# Shaping an antibody Fv against a Finegoldia L27 domain-containing protein

The starting design is an antibody Fv that sits across a mostly helical surface of its target, an L27 domain-containing protein from Finegoldia. The target sequence may be just one domain of that protein.

Target: MEYKKKAEELAQMLNNSPEFQELKKLHKEVYKKNETNKNMIDDFKKHLFEYQLKIQQTGKEDPEDVQKLQNLQNIIMTNHEIAAYLQADARFSMILKDVYDALEGGIKLEDE

Starting design: VH: QITLKESGPTLVKPTQTLTLTCTFSGFSIDADELDFSWIRQPPGKALEWLASIYPDDKKYYNPSLKSRLTVTKDTSKNQVVLTMTNMDPVDTATYYCARDFRRNLIYWGQGTLVTVSS VL: DIQMTQSPSSLSTSVGDRVTITCRASQDIVSLLAWYQQKPGKAPKLLIYDGSLSMSGVASRFSGSGSGTDFTFTISSLQPEDVATYFCQQTLRRRTTFGQGTKLEIK

Folding the sequences together gives this model.
């Protein structure tokens, strides 16, 4: 009973958090506004993923990939609503990851 | 070209220990920096994650199988090794290794079917 | 562990039809969900990561959407080569889990 109550309180804190409320608002107002916004956001996220994967696989930054990602970032930064969405998405994702990492790290079945 | 290939016995008797080796190639980075996972799939059934190994020898195991599993990485041979003790007929499955990136399984081996039978 | 529940478990439909498969997480996973296609006798192939992002080389008819706990995988116009079992996977936790799969067949 106490565990369930504490878990429900944590979920309510996250749902009511300014970070989650901002993300939900911007998802509706920016990401779902039109196909142009969705495609620009998705395109940036995909290029960032592929860039990070390539660095992990090769250990090196390809100057051409860096320039391409910088060009995309510059375009994104001139669009204030898309930039705001990406920042809100990243911020909430970090909070949720921190919460789950704390739970995993704090629960130990046996420390022998 | 990035490749992963599972190798090991295809037939194992109940109670025996299964050892599977995943050999990978086509990566130019130090193998210590690569993440790998083992997944199995009983015939006609869902995928089941078994174990993952990350840099700094960090290892994570499926809780329902944790006491039976060991995963290791031999970077000098470009290999990841899975050991599973006390095999039982219910462990009959195709076993896969996969390249893990941010928990996404981006490259898979072809799989090896392991049959556990008397 | 985070449980992943797929629906439907099997689906039979016609070439050209729109196919929708859903996946529900037992906890909020933000958008950290992957979709896999497994053709008969083959290893799974990652199609969609982070809920909606397509891997390079994946056909445009495949898409994913959703966030939080409810996710959808869509094939906009089914092709004969899409006969496969489709799986979702939560990618939030290091101890990752899969949905039970959806077997897609052509009528």
């Amino acid at each position: 009973m106490e565990y369930k109550k504490k878990a429900e309180e944590l979920a309510q804190m996250l749902n009511n958090s300014p970070e989650f409320q901002e993300l939900k608002k911007l998802h509706k107002e920016v990401y779902k506004k039109n196909e142009t916004n969705k495609n620009m956001i998705d395109d940036f996220k995909k290029h960032l993923f592929e860039y990070q994967l390539k660095i992990q696989q090769t250990g090196k930054e390809d100057p051409e990939d860096v320039q391409k990602l910088q060009n995309l970032q510059n375009i994104i930064m001139t669009n204030h609503e898309i930039a705001a969405y990406l920042q809100a998405d990243a911020r909430f994702s970090m909070i949720l990851k921190d919460v789950y990492d704390a739970l995993e790290g704090g629960i130990k079945l046996e420390d022998e | 070209q990035i490749t992963l290939k599972e190798s090991g016995p295809t037939l194992v008797k109940p109670t025996q220990t299964l050892t599977l080796t995943c050999t990978f190639s086509g990566f130019s980075i130090d193998a210590d920096e690569l993440d790998f996972s083992w997944i199995r799939q009983p015939p006609g059934k869902a995928l089941e994650w078994l174990a993952s190994i990350y840099p700094d020898d960090k290892k994570y195991y499926n809780p329902s199988l944790k006491s039976r599993l060991t995963v290791t990485k031999d970077t000098s041979k470009n290999q990841v090794v899975l050991t599973m003790t006390n095999m039982d007929p219910v462990d009959t499955a195709t076993y896969y290794c996969a390249r893990d990136f941010r928990r996404n399984l981006i490259y898979w081996g072809q799989g090896t079917l392991v049959t556990v039978s008397s | 562990d985070i449980q992943m529940t797929q629906s439907p478990s099997s689906l039979s439909t016609s070439v050209g039809d729109r196919v929708t498969i859903t996946c529900r997480a037992s906890q909020d996973i933000v958008s950290l969900l992957a979709w896999y296609q497994q053709k008969p006798g083959k290893a799974p192939k990652l199609l969609i990561y982070d809920g909606s992002l397509s891997m390079s080389g994946v056909a445009s008819r495949f898409s994913g959407s959703g966030s939080g706990t409810d996710f959808t995988f869509t094939i906009s116009s089914l092709q004969p080569e899409d006969v496969a079992t489709y799986f979702c996977q939560q990618t939030l936790r290091r101890r990752t889990t899969f949905g039970q799969g959806t077997k897609l067949e052509i009528k």

Residues are numbered sequentially along each chain, not by an antibody scheme. In CDR-H3, heavy F101 rests against target F49, Q52, L53 and Q56, while heavy R99 and R102 hydrogen-bond to target Q56 and Q52, respectively. CDR-H1 covers the end of that helix, from target Q56 to G59.

Light Y49 also meets target F49, and light L53 lies against target D42, K45 and K46. Light V30 touches target F92. In CDR-L3, light L92 and R93 lean on target Y100, light R93 pairs with target E104, and light R94 forms salt bridges with target D101 and E104.

All structures and changes in binding described here are computed, with nothing measured in the lab. Each variant is built on and compared with the incumbent, the best design so far.

## 1. Light R94H

Light R94H is predicted to be tolerated, ranking level with the starting design, which remains the incumbent. The arginine's salt bridges to target D101 and E104 give way to a histidine resting against E104, and light L53 loses touch with target K46. Histidine is shorter and mostly uncharged, so the result suggests that these bridges add little net benefit, as is common for ion pairs that compete with water.

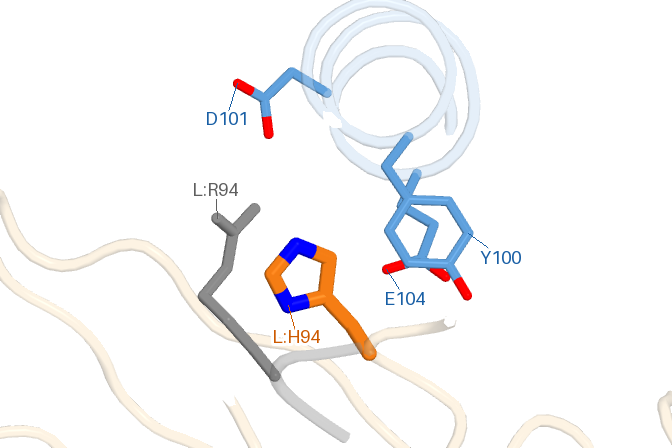
Light R94H beside target Y100, D101 and E104, with the old side chain in gray, the new one in orange and target residues in blue. The close-ups each come from a single predicted structure, whose polar contacts are dashed; the discussion ignores those that don't recur across predictions.

## 2. Light R93E

Reversing a charge with light R93E leaves the ranking about the same, and the swap is not kept. Glutamate gives up the salt bridge to target E104 but still lies against target Y100. Light S67 gains a hydrogen bond to target H27 and light R94 reaches target Y100, while light L53 leaves target K46. A positive charge appears dispensable here.

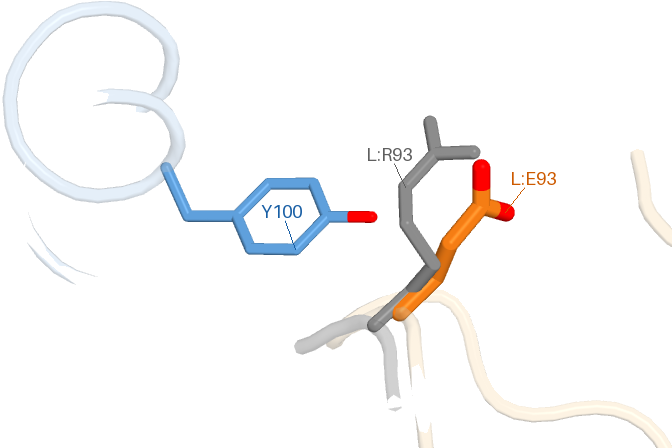
Light R93E next to target Y100, with the old binder laid onto the new pose.

## 3. Light S52F

Light S52F is predicted to be severely damaging and is discarded. The CDR-L2 serine only grazes target Y31 and D42. With phenylalanine the Fv cannot be placed reliably, so there are no new contacts to read. A large, wholly nonpolar ring may be a poor match for this polar edge.

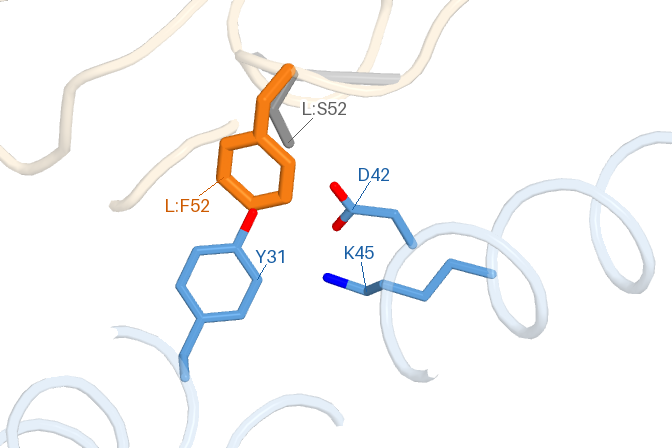
Light S52F with target Y31, D42 and K45.

## 4. Heavy F101I

Heavy F101I ranks far lower than the incumbent, so phenylalanine stays. Its ring spans target F49, Q52, L53 and Q56, whereas the isoleucine variant yields no trustworthy complex. Both side chains are hydrophobic, which implies that shape matters: a short, branched group probably cannot cover this helix face as a flat ring does.

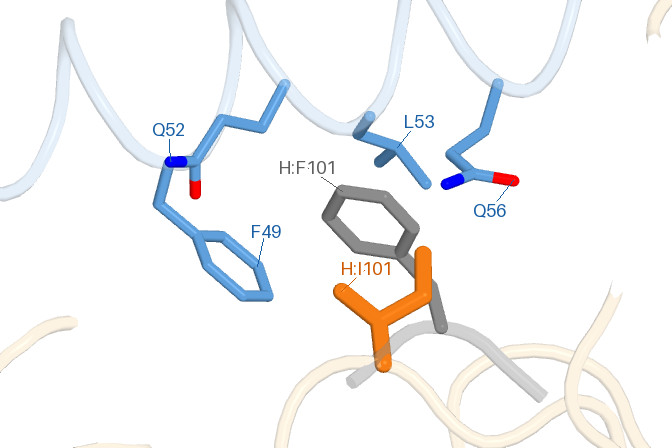
Heavy F101I among target F49, Q52, L53 and Q56.

## 5. Heavy R99H

The heavy R99H swap is predicted to be tolerated, with no gain to displace the incumbent. Arginine and histidine each hydrogen-bond to target Q56. That neutral amide needs no countercharge, which may be why either partner serves.

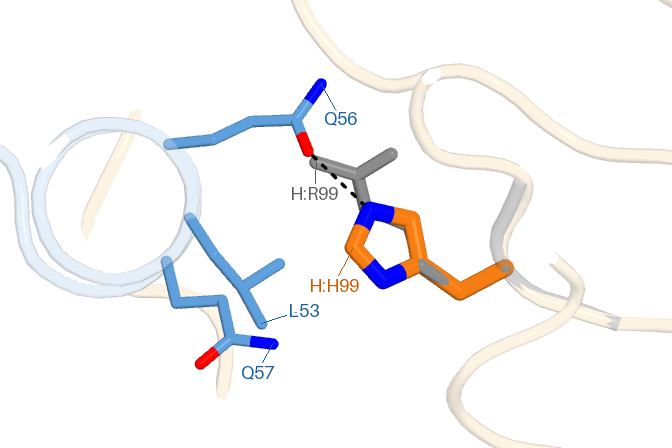
Heavy R99H near target L53, Q56 and Q57, with the old binder superimposed on the new pose.

## 6. Light L53Y

Light L53Y ranks lower and is dropped. Leucine lies against target D42, K45 and K46, a charged patch whose lysines also offer hydrocarbon stems. The tyrosine variant's placement is uncertain, so it is only an inference that a longer, rigid ring fits those stems less well.

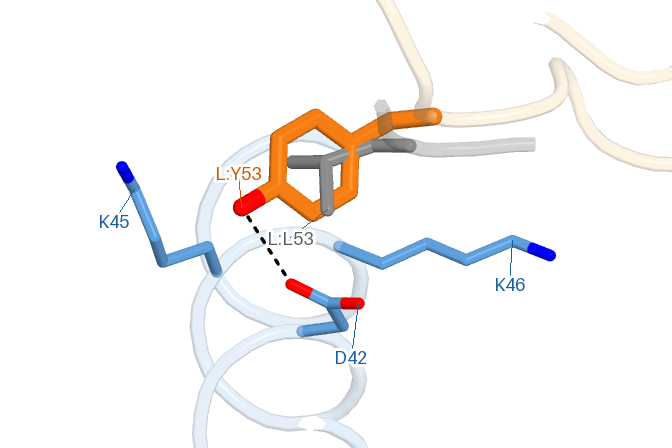
Light L53Y alongside target D42, K45 and K46.

## 7. Light R93T

Light R93T is predicted to be advantageous and becomes the incumbent. Threonine keeps the contact with target Y100 and loses the salt bridge to target E104, while heavy R103 gains one with target D101. Simply removing arginine is unlikely to explain the gain, since glutamate brings none. A compact, neutral side chain may let the neighbouring loops settle more favorably against this acidic stretch.

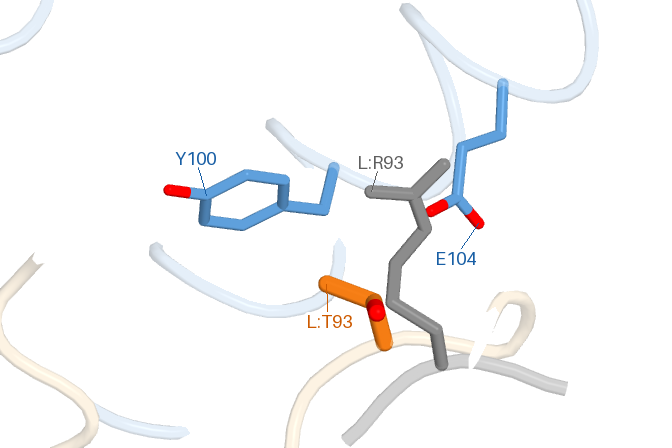
Light R93T with target Y100 and E104.

## 8. Heavy R102Q

With heavy R102Q the design ranks higher, and the swap is carried forward alongside light R93T. In the incumbent, arginine hydrogen-bonds to target Q52. Glutamine preserves that bond and also rests on target F49, and light D50 gains a salt bridge to target K45. A shorter, neutral side chain plausibly fits better beside the target's ring while still satisfying its polar neighbour.

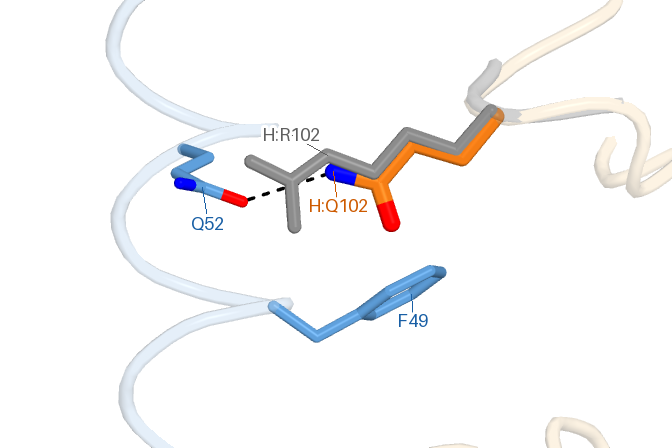
Heavy R102Q beside target F49 and Q52.

## 9. Heavy D35N with light Y49W/M55T

Combining heavy D35N with light Y49W/M55T is predicted to be damaging, and the incumbent stands. Light W49 keeps the tyrosine's contact with target F49 and extends to target K45 and K46. However, light T55 lacks the methionine's contact with target F49, heavy N35 loses a faint touch on target Q56, and light L92 leaves target K97. The wider reach of tryptophan may fail to repay these losses, but no single swap can be blamed.

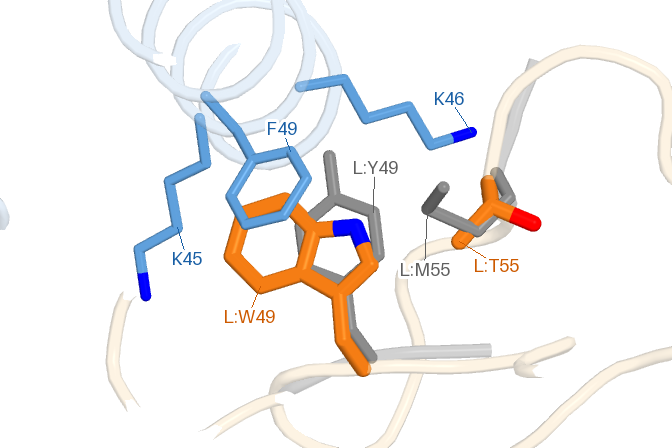
Light Y49W/M55T with target K45, K46 and F49.

## 10. Heavy E33D

Heavy E33D ranks about even with the incumbent and is not adopted. In this background, either acid only brushes target Q56, so shortening the side chain probably matters little. A backbone hydrogen bond between heavy I29 and target Q57 disappears without evident cost.

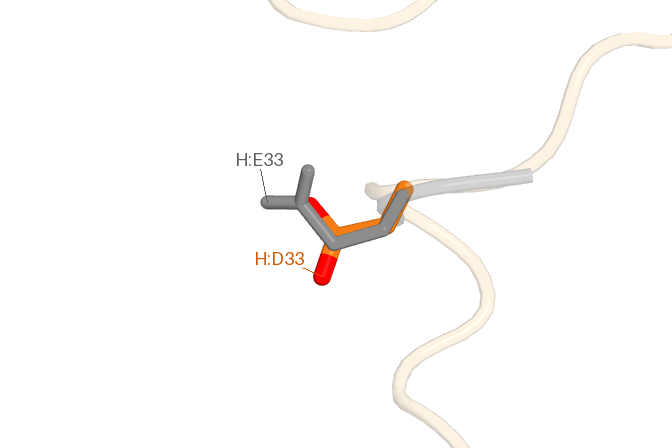
Heavy E33D, with no target residue close enough to be drawn.

## 11. Light R95N

Light R95N is predicted to be damaging, so the incumbent is unchanged. Arginine scarcely reaches target E104, whereas the asparagine variant makes a backbone hydrogen bond to it. Light D28 also gains contact with target F20, and heavy F27 comes away from target Q57. These contacts do not clearly explain the decline, and they show that a new hydrogen bond is no guarantee of improvement.

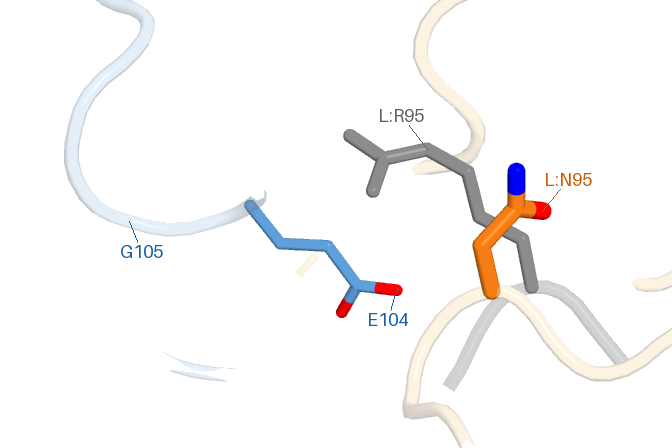
Light R95N near target E104 and G105.

## 12. Light V30I

Light V30I is predicted to be tolerated but does not replace the incumbent. Valine touches target F92, and isoleucine, one carbon larger, reaches target S93 and L96 as well. Heavy F27 meanwhile loses its contact with target Q57, so a local gain may be offset across the interface.

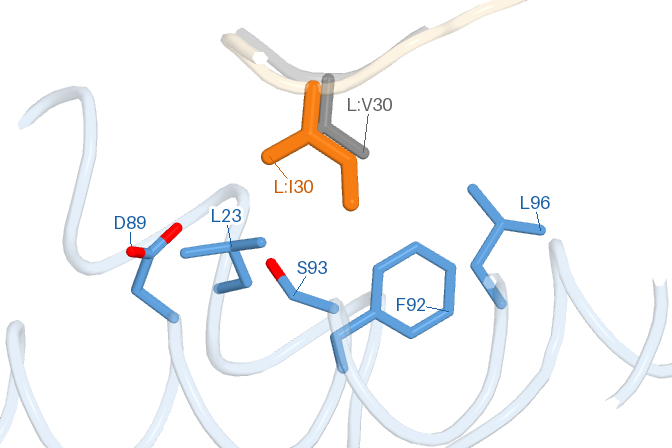
Light V30I among target L23, F92, S93 and L96.

## 13. Light S52H/S54Q/R95H

The light S52H/S54Q/R95H variant ranks lower and is set aside. Light H52 keeps the hydrogen bond that serine now makes to target Y31 and adds one to target D42, so a polar ring can be accommodated here. Light Q54, like the serine before it, only skims target K46. Light H95 turns a marginal contact with target E104 into a backbone hydrogen bond, while heavy I29 loses its backbone bond to target Q57. That same loss is tolerated in variant 10, leaving the cause of this decline unresolved.

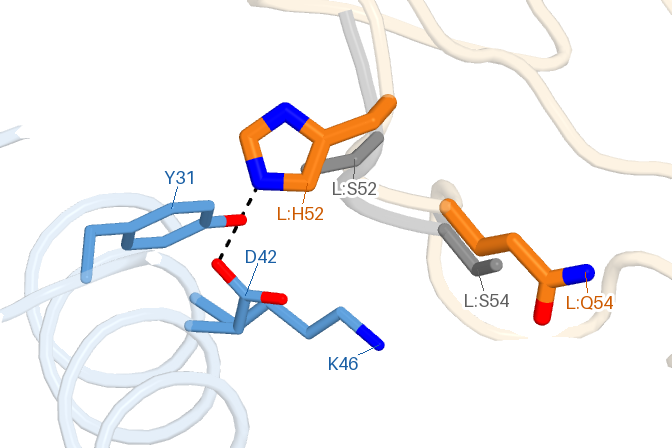
Light S52H/S54Q with target Y31, D42 and K46.

## 14. Light L53W

Light L53W ranks far lower, and leucine is retained. Its fit against target D42, K45 and K46 gives way to a complex too uncertain to interpret. Together with the tyrosine result, this suggests that the helix surface suits a medium aliphatic side chain and has little room for a large aromatic one.

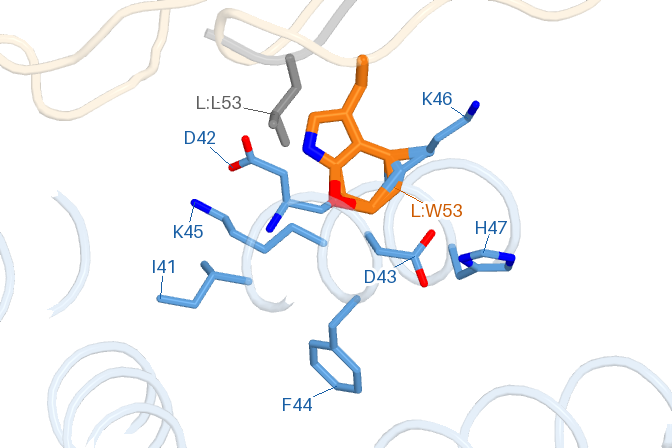
Light L53W beside the target stretch from I41 to H47.

## 15. Heavy D56K with light V30I/R95H

Heavy D56K together with light V30I/R95H is predicted to be advantageous, and all three swaps enter the incumbent. The Fv shifts on the target. Light I30 trades the valine's contact with target F92 for target F20, L23, K24 and H27, a partly hydrophobic patch suited to isoleucine. Light H95 lies against target Y100, where arginine only grazed target E104. Heavy position 56 makes no consistent contact before or after.

In the new pose, heavy Y60 meets target Y100 and E104 and hydrogen-bonds to target D101. Heavy F27 and I29 give up their contacts with target Q57. Light V30I is neutral alone, and light R95H also appears in a lower-ranked combination, so the gain may reflect a joint repositioning. It cannot be assigned to any one swap.

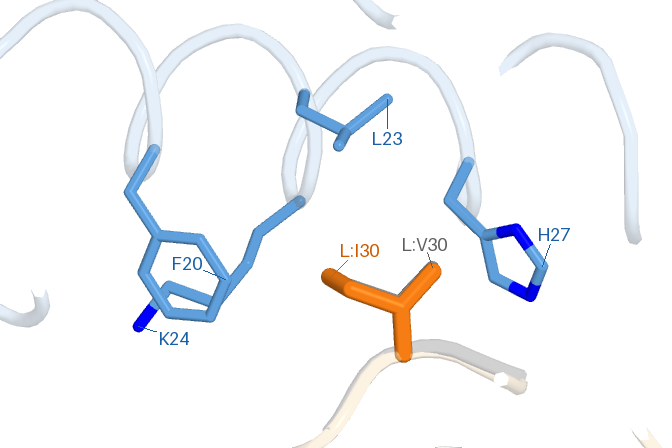
Light V30I with target F20, L23, K24 and H27, the old binder laid onto the new pose.

## 16. Light L92R

Light L92R is predicted to be highly damaging and is rejected. In the shifted pose, leucine nestles against target F20 and F92, but with arginine no dependable arrangement emerges. The likely difficulty is placing a long, charged group against a hydrophobic patch with no acid to pair with.

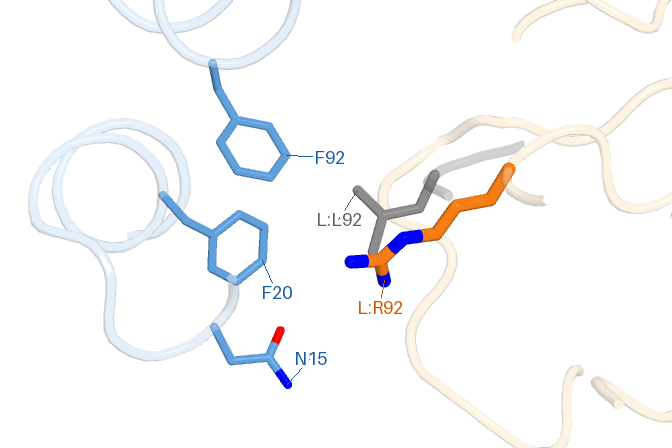
Light L92R near target N15, F20 and F92.

## 17. Heavy D32S/K58R/L105F

Heavy D32S/K58R/L105F ranks far lower, leaving the incumbent in place. Heavy K58 both lies against target D101 and forms a salt bridge with it. Arginine keeps the bridge but loses the close packing and brings its charge near target K97. Heavy S32 gains only a glancing contact with target Q56, and heavy position 105 has no lasting contact as either residue.

CDR-H1 also rearranges: heavy E33 and L34 engage target Q56, while heavy S28 loses its hydrogen bonds to target Q57 and its contact with target T58. Charge repulsion and this altered grip are both plausible causes, but the swaps are not tested separately.

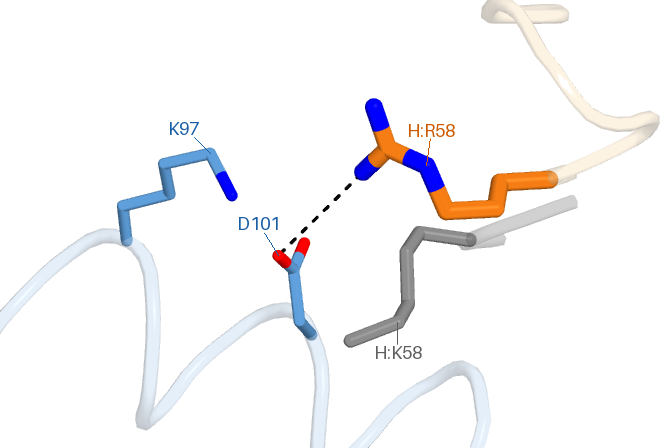
Heavy K58R with target K97 and D101.

## The best design and what the target wants

The best design is variant 15, which ranks far higher than the start and has a confidently predicted interface. It carries heavy D56K/R102Q and light V30I/R93T/R95H.

Final design: VH: QITLKESGPTLVKPTQTLTLTCTFSGFSIDADELDFSWIRQPPGKALEWLASIYPKDKKYYNPSLKSRLTVTKDTSKNQVVLTMTNMDPVDTATYYCARDFQRNLIYWGQGTLVTVSS VL: DIQMTQSPSSLSTSVGDRVTITCRASQDIISLLAWYQQKPGKAPKLLIYDGSLSMSGVASRFSGSGSGTDFTFTISSLQPEDVATYFCQQTLTRHTTFGQGTKLEIK

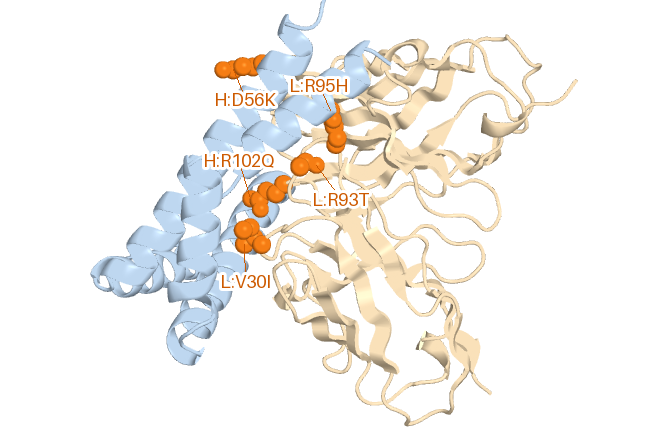
The whole final complex, with the target in pale blue, the binder in pale orange and side chains that differ from the start as orange spheres.

On the helix face from target F49 to Q56, the predictions favor an aromatic ring at heavy 101 flanked by hydrogen-bonding partners: glutamine at heavy 102, and arginine or histidine at heavy 99. Light Y49 and M55 add packing around target F49, while heavy S28 and I29 hold the helix end through backbone hydrogen bonds. Near target D42 and K45, the preferred arrangement is leucine at light 53, with light D50 supplying a salt bridge.

Around target F20 and F92, the favored pose uses aliphatic side chains, light I30 and L92. Target Y100 is surrounded by heavy Y60 and light T93, R94 and H95, with small, neutral threonine preferred at light 93 over either charged residue tried. Heavy K58 and K66 provide the countercharges for target D101 and E104.

The predictions argue against removing the ring at heavy 101, placing large aromatics at light 53 or phenylalanine at light 52, and introducing arginine at light 92 or asparagine at light 95. More tentatively, they favor keeping positive charge clear of target K97.